Mutating a helical minibinder against a Mycoplasma DNA repair methyltransferase

The surface this binder covers lies in the N-terminal part of the methylated-DNA--[protein]-cysteine S-methyltransferase from an unclassified Mycoplasma. It combines strands, neighbouring helices and loops, and mixes hydrophobic side chains with several basic ones. Every structure and outcome described here reflects how a prediction sees the interface, and none comes from an experiment.

The target sequence is: MNKLFFDIRNFADRRFLIVTQNGQLCLLDVIAPGQDPIENLRLKKLLSRLKKPVRLVRCCQQTKYFGDWLDEYFQGRKTKMDAQKVAWQNVSPFARRVYAQLVKTHRGELLTYQALAAKVGQPRAARAVGNALSNNPFLLLVPCHRVTHANLTQVGSYRGGIKMKHFLWQLERDFAASRAV

The starting binder, 71 residues long, is: MSEALERFLADLNNRFVFFLVNLREDFRRRQEARFGPGSARAERAIRRFSRFLDRLIERFDRWLDRVEEAS

Here is the predicted structure of the unmutated complex.
């Protein structure tokens, strides 16, 4: 039976679920406050796409690279993720283009769904962009928290909740203003 | 082993593992409430409990490996 490795790390009063297979990140997601991790929708989606059942094994060593990346991110350090360490083959070609544009953005940057749709060469696809972001399997690495409605005073929804989205916006602004390295 | 049995054992494992993950989180919260966040005493207790739970997860995983080999 195939195995997936996982760990759960605590940052900013939230639990982050890290799932890996064959040295690649398959899922980086936040667990809602009070939610049982087995009920995480992106984990269920990941498991349902597999043809054979898999056992989840907690393994700090197989997830350490990504846990350390989270540490560096929340400390405001400049982070780098090797593209080969992410299971990009698990996402659709359109979603991959959306995520690639987001990964190019800088901390503290905000953009609208419409602006992101234009950046992927499909300026009328804001709804499809929104769907790709709601299904983002690589939270923080693909910084969907930077995307908002055209009215920049409206936060919009976020998987970790509105408070978490505001926290990430402020955290990234603080890093951009004070960053020396 | 039948596909249905494989699916059942995988589901059982995954429910067991996340049950233990929830116990670890509850224990962590209680230790930090008791001794303060980041205290050395709380961190030692959390680390020891986590290692114990990891051994249970590993034992169950090895048991499932043996069940698969025998089927």

The binder uses two helices. On the first, V17, F18 and V21 gather around target F6, while N13 and N14 hydrogen bond to the target backbone. On the second, D54, D61, D65 and E68 form salt bridges with the target's K3, R55 and R58. Each candidate is made from the best design so far, the parent sequence, and compared with it.

The first candidate is P37A, in a binder loop where the proline has no lasting contact with the target. The predicted stability of the complex is essentially unchanged. Alanine makes no contact either, and the loop apparently does not need proline's rigidity. The mutation is not kept.

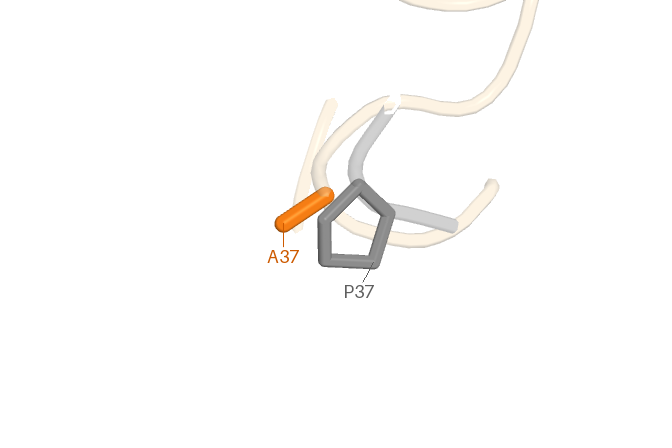
Binder P37A, with no target residue near enough to draw; close-ups show the old side chain in gray, the new one in orange and target residues in blue. Throughout, dashed lines are the polar contacts of just the one model drawn; the description keeps to bonds found in a majority of the models.

V21K replaces a first-helix valine that rests against target F6. This is predicted to destabilize the complex severely. The lysine reaches target I8 instead, and its charge ends up near target R58. Losing a compact hydrophobic contact while bringing two positive charges together probably accounts for the penalty, and valine stays.

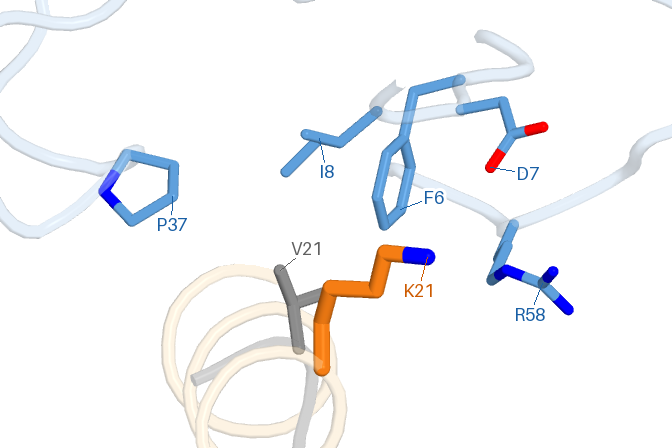
Binder V21K among target F6, D7, I8, P37 and R58.

Farther along that helix, R28M changes an arginine that only grazes target N10. The prediction hardly moves, so the parent sequence stands. Methionine finds no steady partner. Elsewhere binder E25 gains a salt bridge to target R15, while the binder's D54 and D61 lose theirs to target R58 and K3, with no evident net effect.

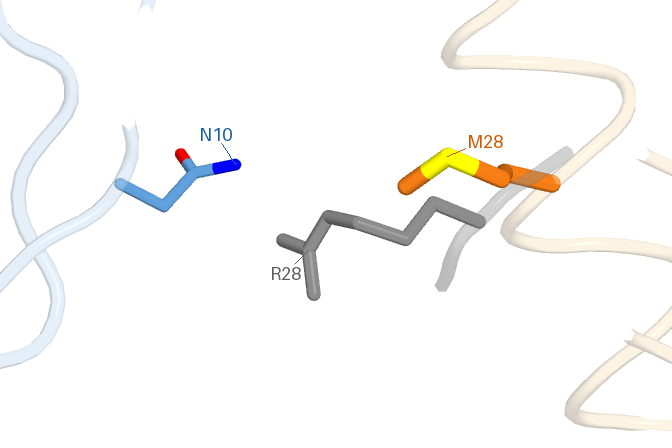
Binder R28M beside target N10.

F18L alters the first-helix phenylalanine that nestles among target F6, P37, I38, L43 and L56. A large destabilization is predicted, and the mutation is dropped. Of those partners, leucine retains only I38. It is still hydrophobic, but seems too small to span the pocket that the aromatic ring fills.

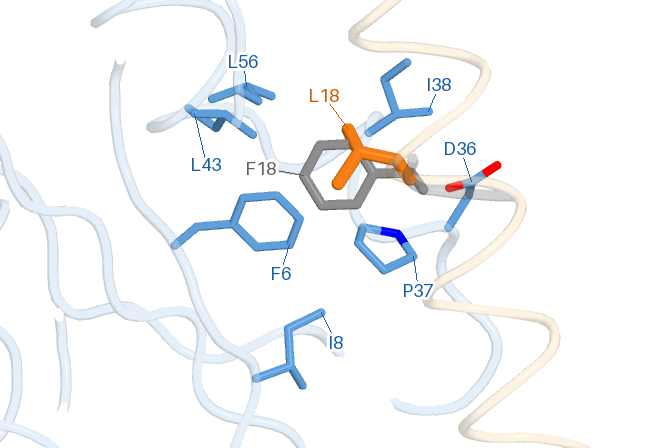
Binder F18L with target F6, I8, D36, P37, I38, L43 and L56.

F18I puts a beta-branched side chain in place of the same ring, in the same hydrophobic pocket. It too is predicted to destabilize the complex greatly. Isoleucine likewise touches only target I38. Two aliphatic shapes giving the same result suggest that the pocket needs the reach and broad face of the ring, so F18 remains.

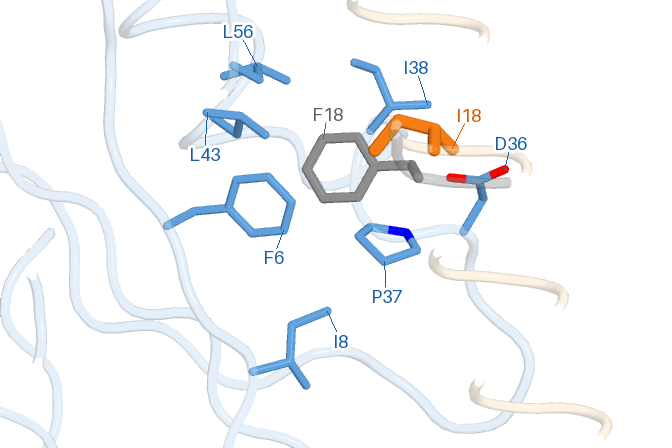
Binder F18I with target F6, I8, D36, P37, I38, L43 and L56.

R28Q gives a neutral, polar replacement to the binder arginine that brushes target N10. The complex is predicted to be about as stable as before, and the mutation is not adopted. Glutamine makes no lasting contact, though a few contacts shift elsewhere. Together with the methionine result, this suggests that position 28 contributes little.

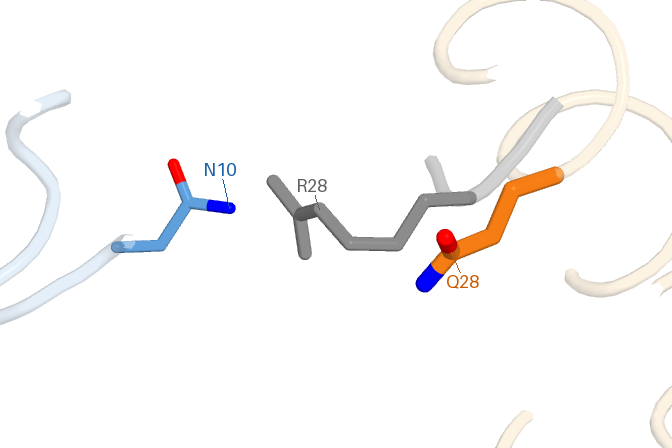
Binder R28Q beside target N10.

N22K replaces a first-helix asparagine that hydrogen bonds to target D36. The mutation is predicted to stabilize the complex, and this candidate becomes the parent sequence. The lysine has no steady partner. Binder E25 gains a salt bridge to target R15, while the binder's E6, R15 and D54 lose interactions with target M1, I38 and R58, respectively. These contacts do not readily explain the gain, especially as the E25 bridge also appears in the neutral mutations at position 28. A loose attraction between lysine and target D36 is one possibility.

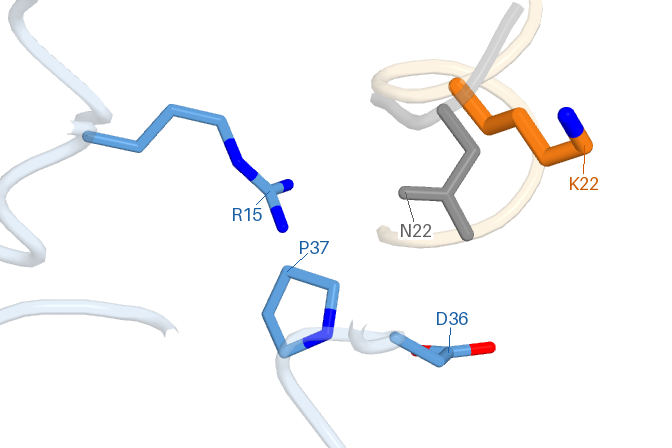
Binder N22K near target R15, D36 and P37.

With K22 in place, E25D shortens the first-helix glutamate that now pairs with target R15. The complex is predicted to be destabilized. Aspartate has the same charge but scarcely reaches the arginine, so the missing methylene appears to matter. Salt bridges gained by binder D54 and D65 do not make up for it, and E25 is retained.

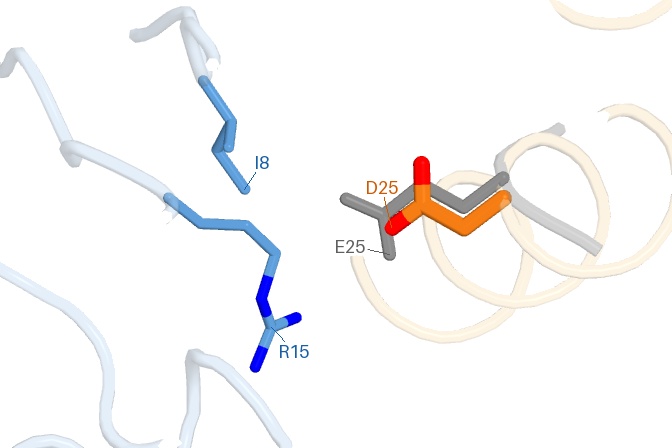
Binder E25D with target I8 and R15.

V21D puts an acid in place of the binder valine, which in this parent sequence touches target F6 and I8. The prediction is a less stable complex. Aspartate forms a salt bridge with target R15, but binder E25 loses its own, and the valine's packing is gone. In effect one bridge replaces another at the cost of a hydrophobic contact. With charges of both signs disfavoured, the position seems to need a nonpolar residue, and it keeps valine.

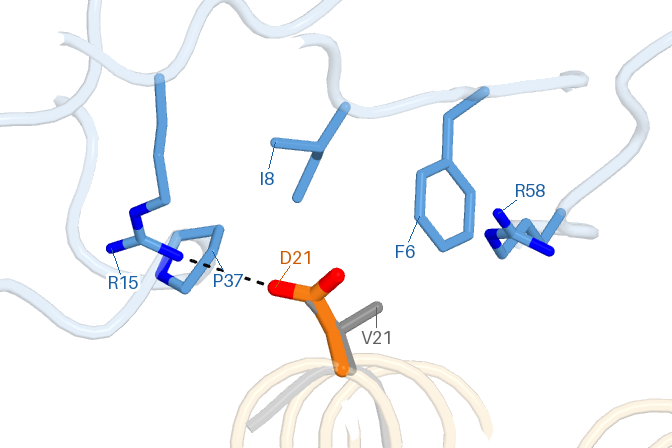
Binder V21D among target F6, I8, R15, P37 and R58.

A10H enlarges a first-helix alanine that lies against target M1. It is predicted to destabilize the complex and is set aside. Histidine touches target P53, V54 and R55 and hydrogen bonds to the P53 backbone. However, binder R7 loses its contact with target P53, and binder E68 its hydrogen bond to the target M1 backbone. The ring may win its contacts by crowding a region that already fits closely.

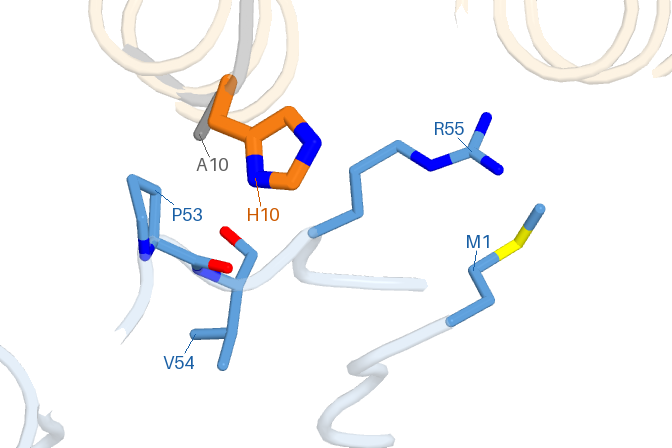
Binder A10H with target M1, P53, V54 and R55.

D26R reverses the charge of a first-helix residue with no steady target contact. Predicted stability falls, so the aspartate stays. Arginine also finds no partner, and binder D54 regains its bridge to target R58, so the contacts do not explain the loss. Added positive charge near a basic surface, or an effect within the binder, could be responsible.

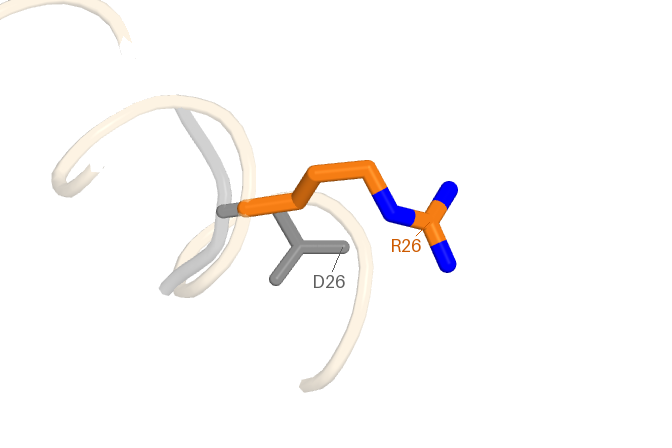
Binder D26R, with no target residue close enough to be shown.

On the second helix, L56Q makes a polar residue of a binder leucine that does not engage the target. The predicted effect is neutral, and the parent sequence is unchanged. Glutamine stays out of the interface too, which probably explains the tolerance, although binder E68 loses its hydrogen bond to the target M1 backbone.

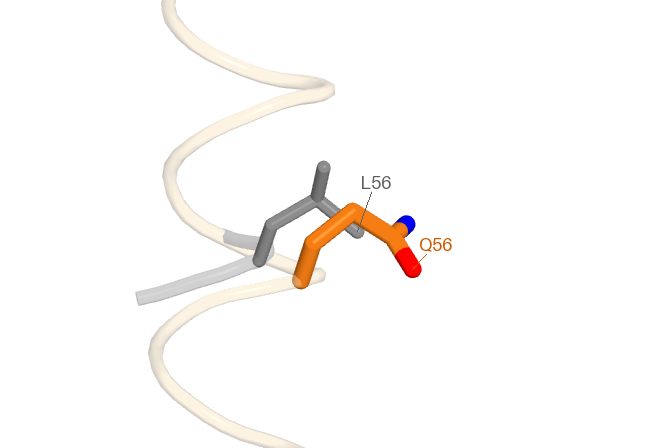
Binder L56Q, with no target residue within drawing distance.

R24N removes a first-helix arginine that sits close to the like charge of target R58. This mutation is predicted to destabilize the complex and is not carried forward. Asparagine makes no steady contact, and relief of the apparent repulsion should have helped, so the contacts offer no explanation. Asparagine's weaker preference for helices may play a part.

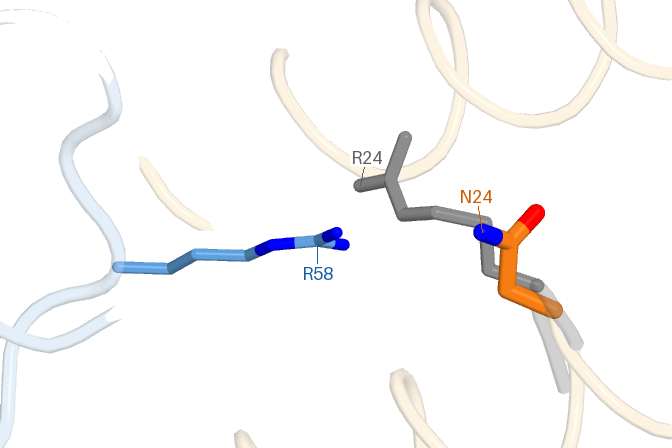
Binder R24N beside target R58.

E25N takes both length and charge from the binder glutamate that bridges to target R15. The predicted destabilization is large. Asparagine makes only glancing contact with the arginine, and bridges gained by binder D54 and D65 again fail to compensate. Since aspartate costs less, both charge and reach seem to count here. Glutamate stays.

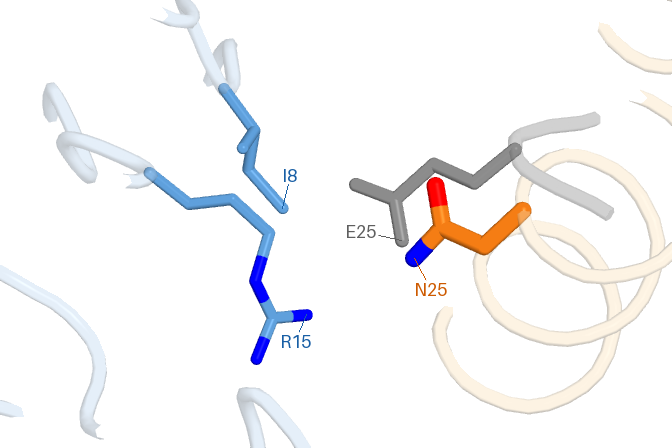
Binder E25N with target I8 and R15.

N13D converts an amide to an acid on the first helix, where the asparagine lies against target R55 and hydrogen bonds to the backbone of target L56. It is predicted to destabilize the complex sharply and is discarded. Aspartate still touches R55 and even forms a salt bridge with it, but the backbone hydrogen bond disappears. Binder L64 also loses its contact with target R55, and binder E68 its bond to the target M1 backbone. A likely cause is that the aspartate side chain cannot donate a hydrogen bond to a backbone carbonyl.

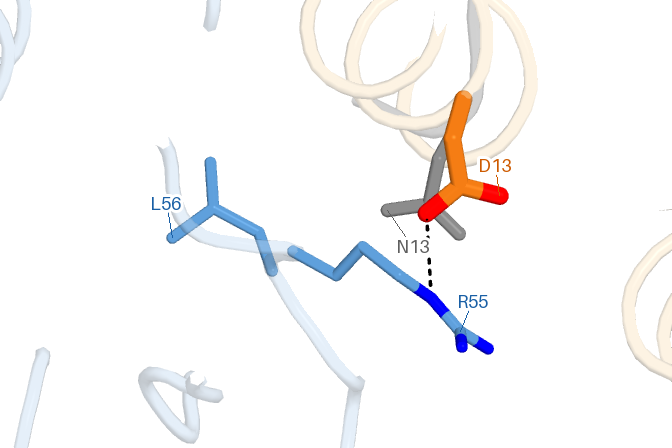
Binder N13D with target R55 and L56.

N13H puts an imidazole in place of that asparagine, next to target R55 and L56. Predicted stability is about level with the parent sequence, which keeps N13. Histidine preserves both the packing and the backbone hydrogen bond. Because it can act as a donor, this supports the idea that the bond matters more than the exact side chain.

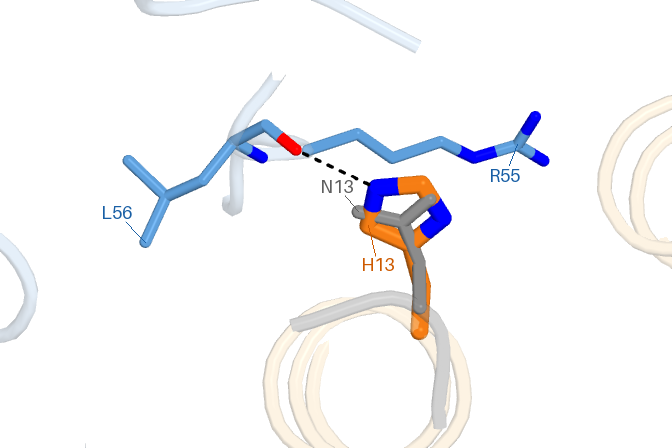
Binder N13H with target R55 and L56.

I57E introduces an acid on the second helix, where the isoleucine has no lasting target contact. The mutation is predicted to stabilize the complex and is kept. Glutamate forms a salt bridge with target R58. Binder D54 also bridges to R58 again, binder D65 pairs with target K3, and binder E6 returns to target M1. The gain plausibly comes from extending the helix's acidic face toward a basic residue within reach.

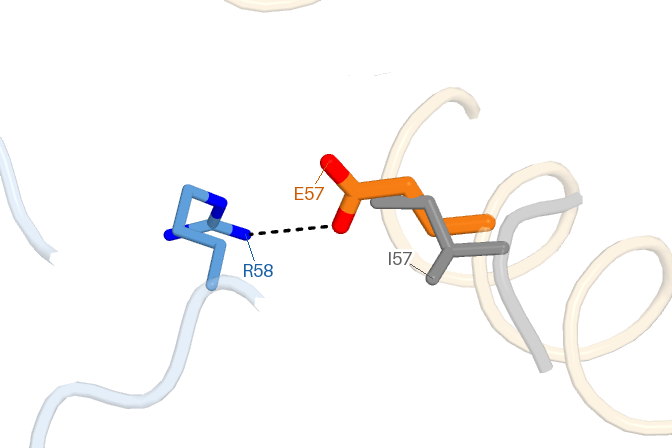
Binder I57E beside target R58.

The best design is therefore N22K+I57E. It is predicted to form a far more stable complex than the starting binder, and its interface is modelled with confidence.

Its sequence is: MSEALERFLADLNNRFVFFLVKLREDFRRRQEARFGPGSARAERAIRRFSRFLDRLEERFDRWLDRVEEAS

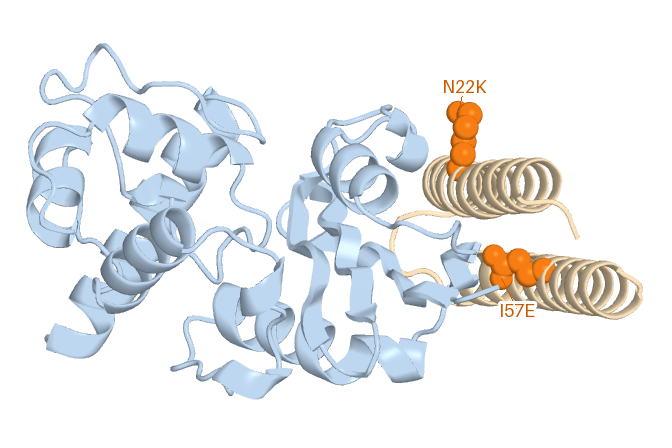
The final complex, with the target in pale blue, the binder in pale orange and the side chains of N22K+I57E as orange spheres.

Against this target, the predictions favour a first helix with a hydrophobic centre: phenylalanine at binder position 18 for the pocket of target F6, P37, I38, L43 and L56, and a nonpolar residue such as valine at 21. They also favour a hydrogen bond donor at 13 for the target L56 backbone, a small residue at 10, and a full-length glutamate at 25 for target R15. Binder N14 and V17 hold their contacts in the final design but were never varied. Lysine at 22, arginine at 24 and aspartate at 26 are preferred to the alternatives tried, for reasons the contacts leave open.

On the second helix, the predictions favour an acidic face opposite target K3, R55 and R58, with E57 joining binder D54, D61, D65 and E68, although only E57 was tested directly. They disfavour swapping the ring at 18 for a smaller aliphatic group, placing a charge at 21, and shortening or neutralizing the acid at 25. A new salt bridge is predicted to help where it adds to the existing interface, and to be a poor trade where it costs hydrophobic packing or a backbone hydrogen bond.